Student: What surface does this minibinder cover on its target, a phospholipase from Actinomycetes?

The target sequence is: MRTTTRTRTTLAAVGAALALGVAAAPAQAAPADKPQVLASFTQTSASSQNAWIAANRNQSAWAAYEFDWSTDLCTQAPDNPFGFPFNTACARHDFGYRNYKAAGSFDANKSRIDSAFYEDMKRVCTGYTGEKNTACNSTAWTYYQAVKIFG

The starting binder, 92 residues long, is: KKNARDYTEEILDILEKKKDKIKKLNEKEKKKFADDMSKLMLKKVQKLADEIGEDEQIELVALKLSFLAIIAAFKKAVGIEFPKSLIKALQQ

Structure prediction before any mutation:
């Protein structure tokens, strides 16, 4: 009876069907450190951006936190001459907005989330020189001003 | 002589002054606002295009990209859709 003990309980199998979807006892749903993790993903620094990017690429590892990863992006058309790649910055900005709104503390965090968006875009712009750098930074500044006004 | 930043700031100033009203627009008013703003944006693009020489064409690209950024922020923040014809014109 060698197959017995080990793998069985994997079993976990599936109480799936049963009321056990209930067993997903969401009582433990979000880890107690969710606010600290959310804050760490939404700072202005490059390290915060990089931590968020890594998490966004492996969302299943963060499933217990129940973050909202959805995003509308803010893509400019890629075929115009200076279509700057701000999609990741826009996605992190959406992440900050949506998760702090869900937490009920958006107003207290909005200014930092907008500043992080601007810093993310400026990091993109460091990849350009001359007139492209100027156009990139002008575009980033405009995005930042617009979200400050409306958000 | 105005540059791309100057024309962009003119639009942003209008938006700042109207931000509370814009947030309260119903769907019909949103469409009217987007149509009116679209005309204003195209007028400013044309003005800049008329004022710059061949060695300043980066300013026109910068203005068009800035207006696309404003359009994206509107959709994201207040759910206002701008005319597809405007978006296409700004993308060249």
């Amino acid at each position: 009876m060698r197959t017995t003990t080990r793998t069985r309980t994997t079993l976990a199998a599936v109480g799936a069907a049963l009321a056990l979807g209930v067993a997903a006892a969401p009582a433990q749903a979000a880890p107690a450190d969710k606010p600290q993790v959310l804050a760490s993903f939404t700072q202005t620094s490059a390290s915060s951006q990089n931590a968020w990017i890594a998490a966004n690429r492996n969302q299943s590892a963060w499933a217990a936190y129940e973050f909202d990863w959805s995003t509308d992006l803010c893509t400019q058309a890629p075929d115009n001459p200076f279509g700057f790649p701000f999609n990741t910055a826009c996605a992190r900005h959406d992440f900050g907005y949506r998760n702090y709104k869900a937490a009920g503390s958006f107003d207290a965090n909005k200014s930092r989330i907008d500043s992080a968006f601007y810093e993310d875009m400026k990091r993109v712009c460091t990849g350009y020189t001359g007139e492209k750098n100027t156009a990139c930074n002008s575009t980033a500044w405009t995005y930042y001003q617009a979200v400050k006004i409306f958000g | 002589k105005k540059n791309a930043r100057d024309y962009t700031e003119e639009i942003l100033d209008i938006l700042e002054k109207k931000k509370d009203k814009i947030k309260k627009l119903n769907e019909k008013e949103k469409k009217k606002f987007a149509d009116d703003m679209s005309k204003l944006m195209l007028k400013k693009v044309q003005k800049l295009a008329d004022e710059i020489g061949e060695d300043e064409q980066i300013e026109l690209v910068a203005l068009k990209l800035s207006f696309l950024a404003i359009i994206a922020a509107f959709k994201k923040a207040v759910g206002i859709e701008f005319p597809k014809s405007l978006i296409k014109a700004l993308q060249q």

Tutor: Mostly the target helix running from Glu131 to Phe150, with its exposed aromatic and aliphatic side chains. Binder helices 1 and 3 lie against it, and helix 3 also reaches a target loop around Phe82 and a polar patch at His93 and Asp94. All the structures and binding effects here are computed, not measured.

Student: Each step is compared with the working design, the best so far. What do V61L and A73I do to the starting binder?

Tutor: They are expected to enhance affinity greatly, and both are kept. In helix 3, Ala73 touches only target Ala146, whereas Ile73 also reaches Tyr143 and Val147, plausibly filling a hydrophobic hollow. Leu61 meets target Phe82 as valine does. Elsewhere, binder Lys76 gains a salt bridge to target Asp72 and a hydrogen bond to the Leu73 backbone. Neither replacement can be credited alone.

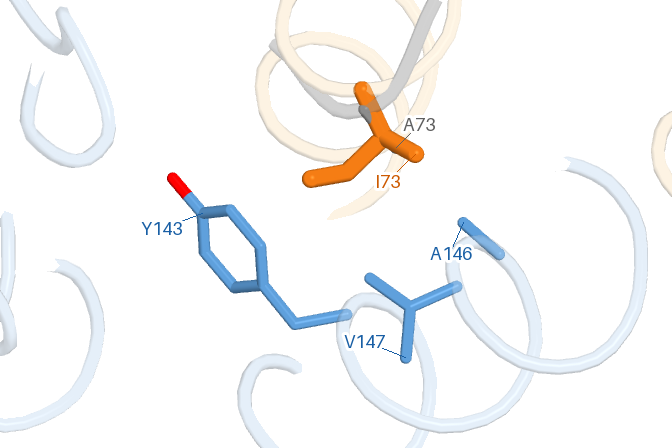
A73I beside target Tyr143, Ala146 and Val147, with the old side chain gray, the new one orange and target residues blue. Here and below, any dashes link polar atoms that lie close in one sampled model; the text counts only contacts that most of the models share.

Student: What about F74L, next door?

Tutor: Predicted binding is stronger, so Leu74 joins the working design. Both side chains rest against target Phe150, but with leucine, binder Lys19 and Lys23 pick up contacts with target Ile149 and Phe150, respectively. The smaller residue may let helix 1 settle closer.

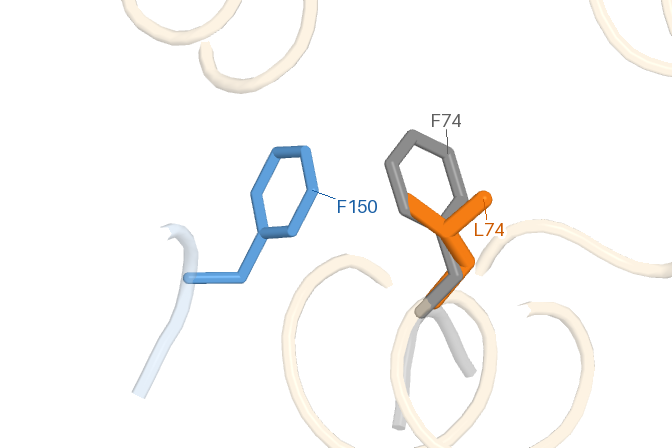
F74L next to target Phe150.

Student: How do K19E and A69G fare?

Tutor: They are expected to reduce affinity sharply and are dropped. In helix 1, Glu19 keeps lysine's contact with target Ile149 and adds Phe150. In helix 3, Gly69 nearly loses alanine's contact with target Tyr143, and binder Ile73 loses that ring too. Glycine removes a methyl group and tends to destabilize helices, making it a plausible but unproven cause.

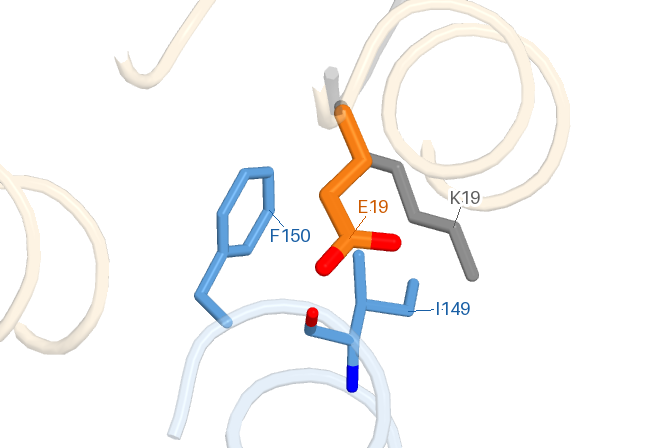
K19E with target Ile149 and Phe150.

Student: And L15W, in helix 1?

Tutor: Predicted binding is weaker, so Leu15 stays. Either residue lies against target Phe150, and the contacts don't explain the loss. The bulky indole may simply fit less comfortably.

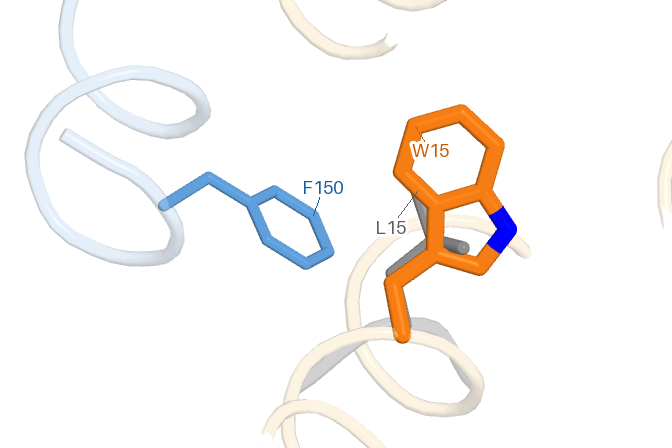
L15W beside target Phe150.

Student: What happens with S66K and I70N?

Tutor: A large loss of affinity is predicted, and neither is kept. In the working design, both helix 3 residues sit against target Thr142, with Ser66 hydrogen bonding to it. The variant cannot be placed reliably on the target, so its contacts are unknown. A long charged chain may not fit serine's space, and asparagine gives up isoleucine's hydrophobic surface; either could matter.

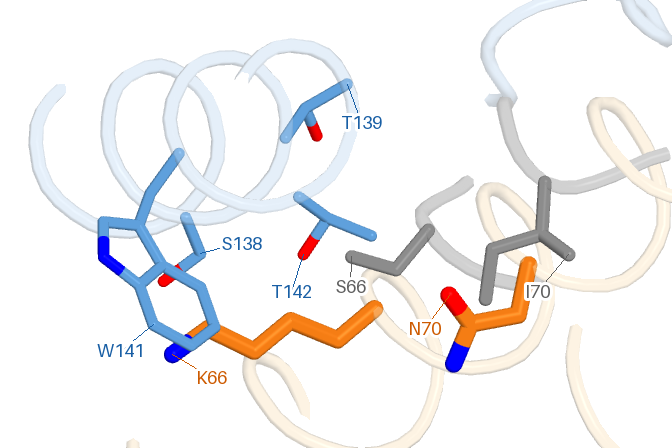
S66K and I70N with target Ser138, Thr139, Trp141 and Thr142.

Student: What comes of E9W with A69Y?

Tutor: Predicted binding is much weaker, and the working design stands. Trp9 in helix 1 meets target Trp141, as glutamate does. Tyr69 extends beyond alanine's partner, target Tyr143, to Phe86 and Thr139. Touching more residues need not mean fitting better: a large ring here might wedge the helices apart, though this step doesn't separate the replacements.

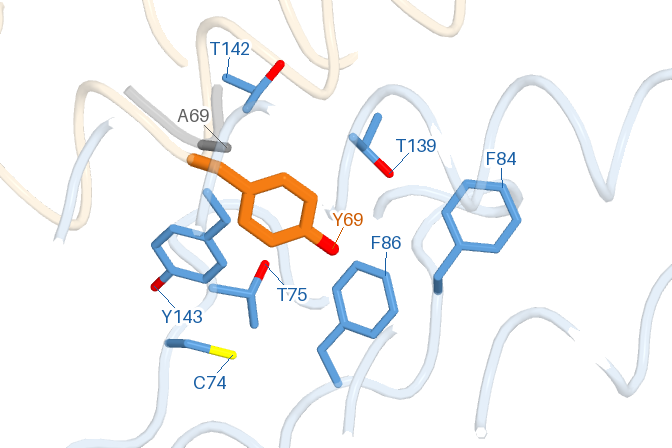
A69Y among target residues including Phe86, Thr139 and Tyr143.

Student: How about L68I and A72N, both in helix 3?

Tutor: Expected affinity is about the same, so neither is adopted. Ala72 only grazes the target loop, while Asn72 hydrogen bonds to its backbone at Cys74 and Gln76, and to target Tyr143. Position 68 goes from no lasting contact to brushing target Ala77 and Asn80. The new bonds may only repay the cost of shedding water, and binder Val78 also loses its contact with target Phe150.

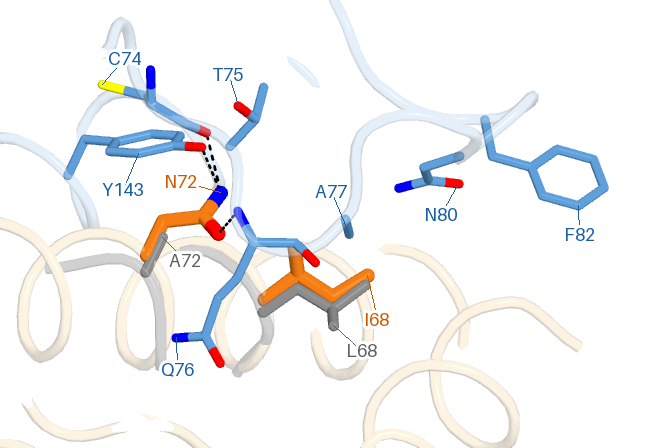
A72N and L68I near target Cys74, Gln76, Ala77, Asn80 and Tyr143.

Student: What do I71V and K84E do?

Tutor: Predicted binding hardly moves, and both are left out. Ile71 in helix 3 just brushes target Gln76, and the shorter valine lacks even that. Position 84 in helix 4 has no stable target partner with either charge, which probably explains why the reversal is tolerated.

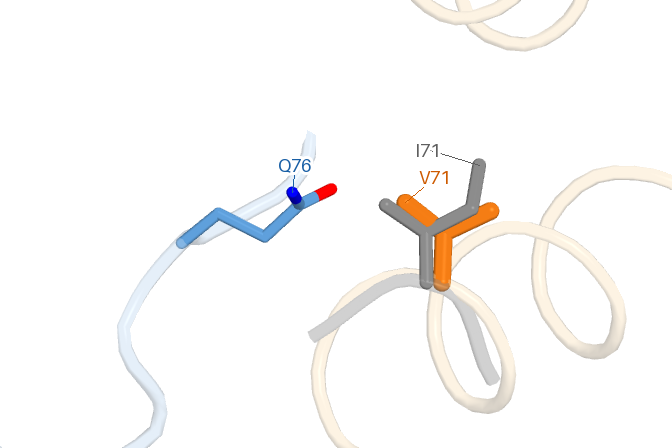
I71V near target Gln76.

Student: And A62K together with A77Y?

Tutor: This pair is expected to enhance affinity, and both enter the working design. In helix 3, binder Ala77 touches only target Phe150. Tyr77 keeps that, adds target Tyr97 and Gly151, and hydrogen bonds to His93; a ring tipped with a hydroxyl seems suited to this partly polar site. Position 62 trades target Ala135 for Ser138, and binder Gln91 gains a hydrogen bond to the backbone of target Asp79. How the benefit divides between the replacements is unknown.

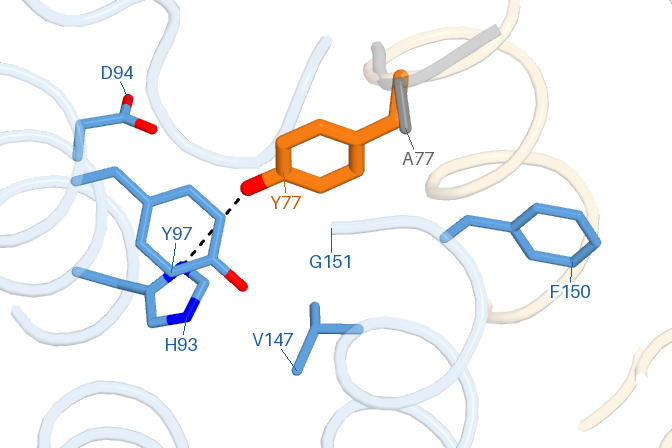
A77Y among target residues including His93, Tyr97, Phe150 and Gly151.

Student: What is the effect of G53E and V78E?

Tutor: Little change in affinity is predicted, and neither is retained. Position 53 lies in a binder loop and doesn't engage the target either way. Glu78 in helix 3 touches target Phe150 as valine does, perhaps through its methylene groups, while binder Lys23 loses contact with that ring.

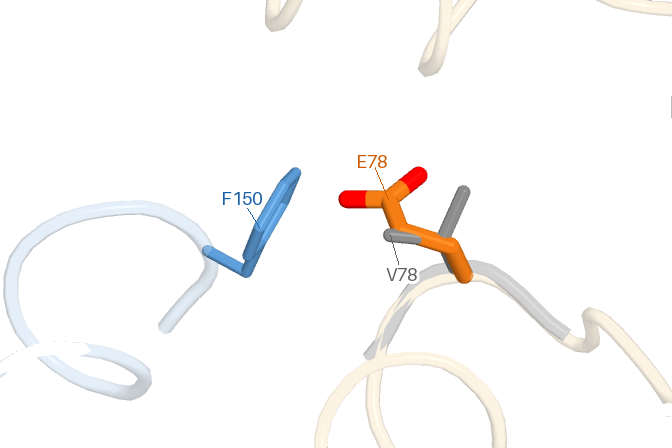
V78E beside target Phe150.

Student: What about K19A with L61Y?

Tutor: Predicted binding is similar, so the working design stays. Ala19 only skims target Ile149, where lysine rests, and Tyr61 meets target Ala135 instead of Phe82. Binder Lys23 gains a hydrogen bond to the backbone of target Ile149, while binder Leu12 loses contact with that residue. These shifts may cancel.

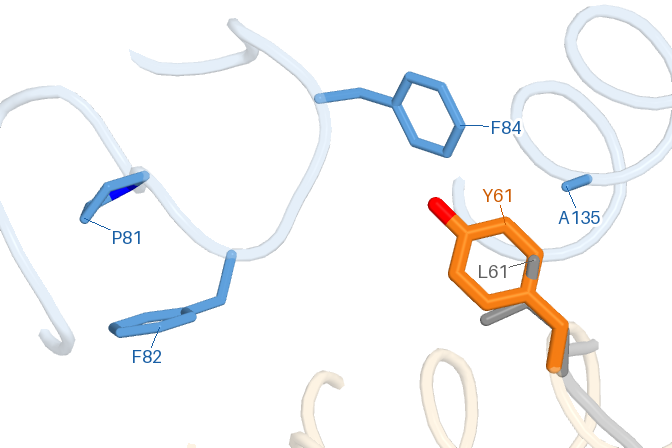
L61Y with target Pro81, Phe82, Phe84 and Ala135.

Student: How does E9W do when paired with A72T?

Tutor: Affinity is expected to stay level, and neither is taken up. Trp9 adds target Gln145 to its Trp141 contact. Thr72 sits against target Cys74, Gln76 and Tyr143, a patch alanine scarcely reaches, but binder Lys76 loses some packing against the loop. Since Trp9 is tolerated here, Tyr69 looks the likelier cause of the earlier loss.

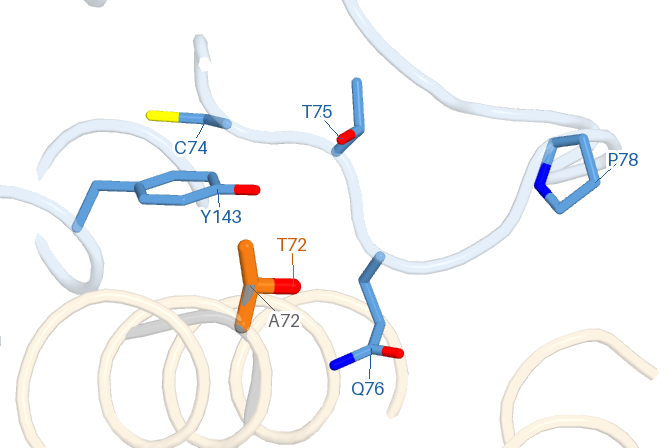
A72T near target residues including Cys74, Gln76 and Tyr143.

Student: What follows from E16A and I58A?

Tutor: Predicted binding is essentially unchanged, and the originals stay. Ala16 in helix 1 still touches target Ile149, and Ala58 in helix 3 still touches target Glu131. The longer side chains apparently add little at these edges of the site.

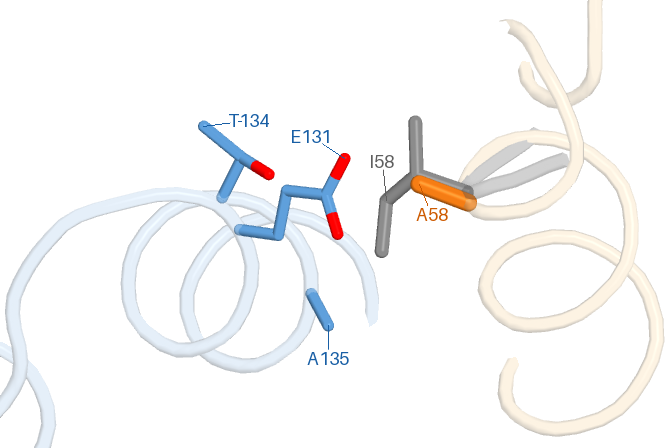
I58A with target Glu131, Thr134 and Ala135.

Student: And L25F with D35K?

Tutor: They make no real difference to expected affinity and are set aside. Position 25 is in a binder loop and position 35 in helix 2, and neither holds a contact with the target before or after.

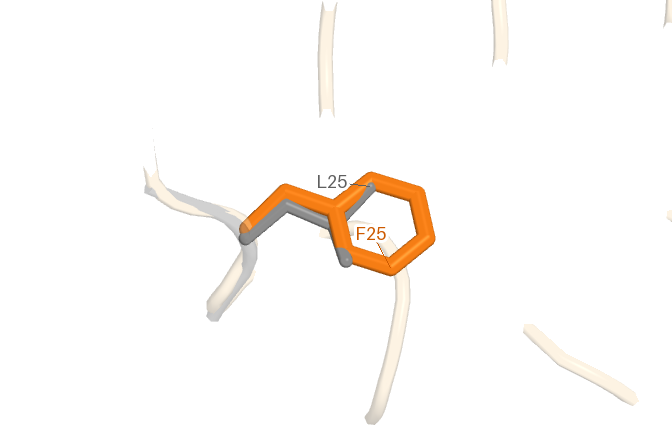
L25F, with no target residue near enough to draw.

Student: What does L61M do alone?

Tutor: Predicted binding holds steady, so Leu61 remains. Methionine lies against target Phe82 just as leucine does, suggesting that this spot accepts hydrophobic chains of different shapes.

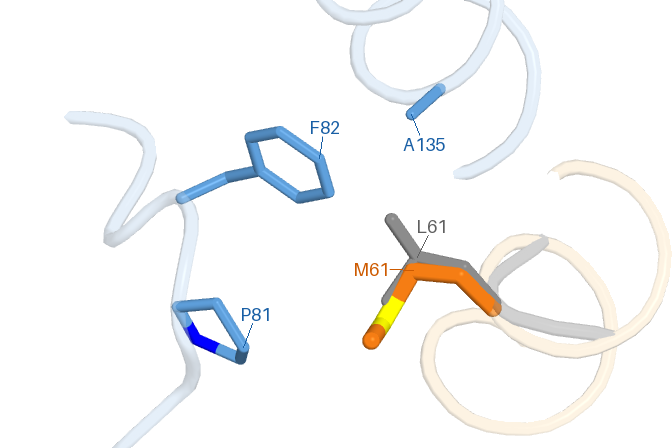
L61M beside target Pro81, Phe82 and Ala135.

Student: How do A69M and I70H turn out?

Tutor: They are expected to reduce affinity greatly and are rejected. Ala69 nestles against target Thr142 and Tyr143, whereas Met69 meets Thr139 and Tyr143. His70 keeps only a trace of isoleucine's contact with target Thr142. In helix 1, Thr8 and Leu12 lose target Thr142 and Ile149, respectively. Crowding at 69, poorer hydrophobic packing at 70, or both may unsettle the center of the interface.

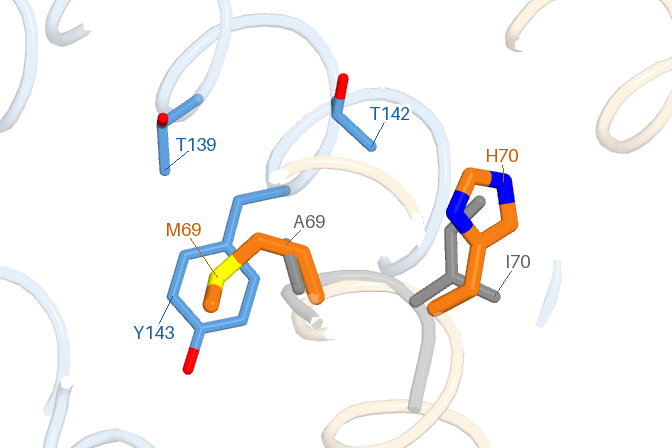
A69M and I70H with target Thr139, Thr142 and Tyr143.

Student: What about L65Q, in helix 3?

Tutor: Modelled affinity is about equal, and leucine is retained. Leu65 lightly touches several target residues, while Gln65 hydrogen bonds to target Asn80 and rests against Phe82 and Thr139. As with Asn72, the cost of taking an amide out of water may offset its new contacts.

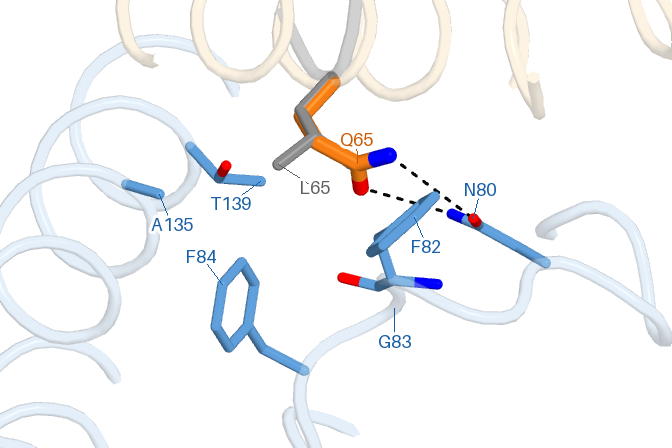
L65Q among target residues including Asn80, Phe82 and Thr139.

Student: And L15F with Q91I?

Tutor: Predicted binding is much the same, so neither is carried forward. Phe15 keeps leucine's contact with target Phe150 and, in this pairing, seems better tolerated than the larger tryptophan. In helix 4, Ile91 exchanges glutamine's contact with target Pro78 and hydrogen bond to the Asp79 backbone for packing against target Ala77 and Asn80, possibly an even trade.

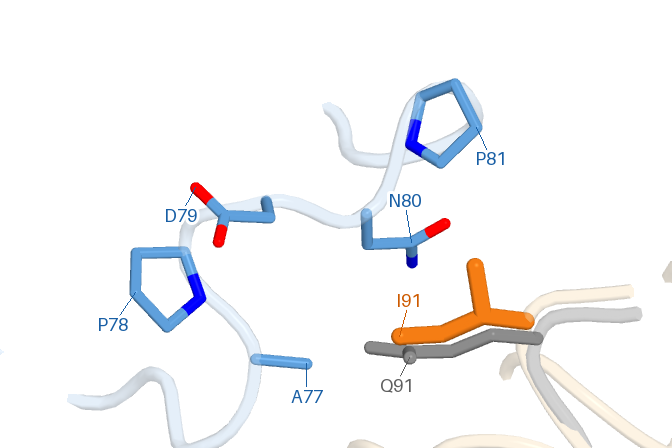
Q91I beside the target loop from Ala77 to Pro81.

Student: Which design ranks best overall?

Tutor: The one carrying V61L, A62K, A73I, F74L and A77Y. Its predicted binding is much stronger than the starting binder's, and its interface is modelled with confidence.

Its sequence is: KKNARDYTEEILDILEKKKDKIKKLNEKEKKKFADDMSKLMLKKVQKLADEIGEDEQIELLKLKLSFLAIIAILKKYVGIEFPKSLIKALQQ

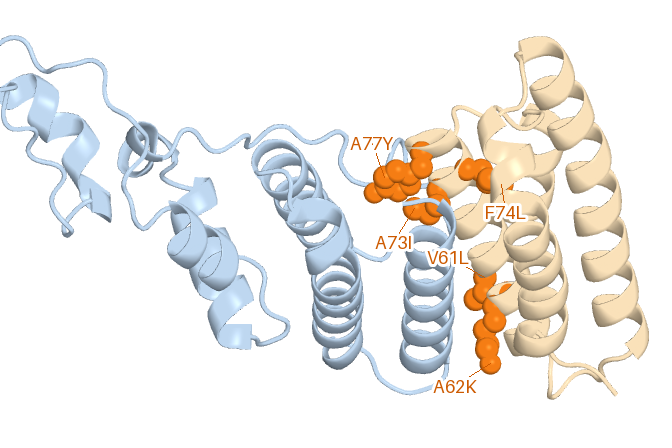
The whole final complex, with the target pale blue, the binder pale orange and side chains that differ from the start as orange spheres.

Student: So what does this target want from a binder?

Tutor: The predictions favor a closely fitted helix 3. At its center, binder Ser66 hydrogen bonds to target Thr142, hydrophobic Ile70 lies against the same residue, and small Ala69 tucks against target Tyr143. Further along, they favor a branched hydrophobic Ile73 against target Tyr143, Ala146 and Val147, leucine over phenylalanine at 74 beside target Phe150, and Tyr77 reaching target His93 and Tyr97. Only Leu74 shows its benefit alone; Ile73 comes with Leu61, and Tyr77 with Lys62. Binder Lys76 supplies a positive charge for target Asp72 and Asp94, while Leu12 and Leu15 in helix 1 cover target Trp141, Ile149 and Phe150.

The predictions disfavor tryptophan at binder position 15 and, most strongly, the pairs that put glycine or a bulky residue at 69, lysine at 66, or a polar residue at 70. Extra hydrogen bonds to the target loop from positions 65 and 72, and replacements away from the interface, bring no expected gain in affinity.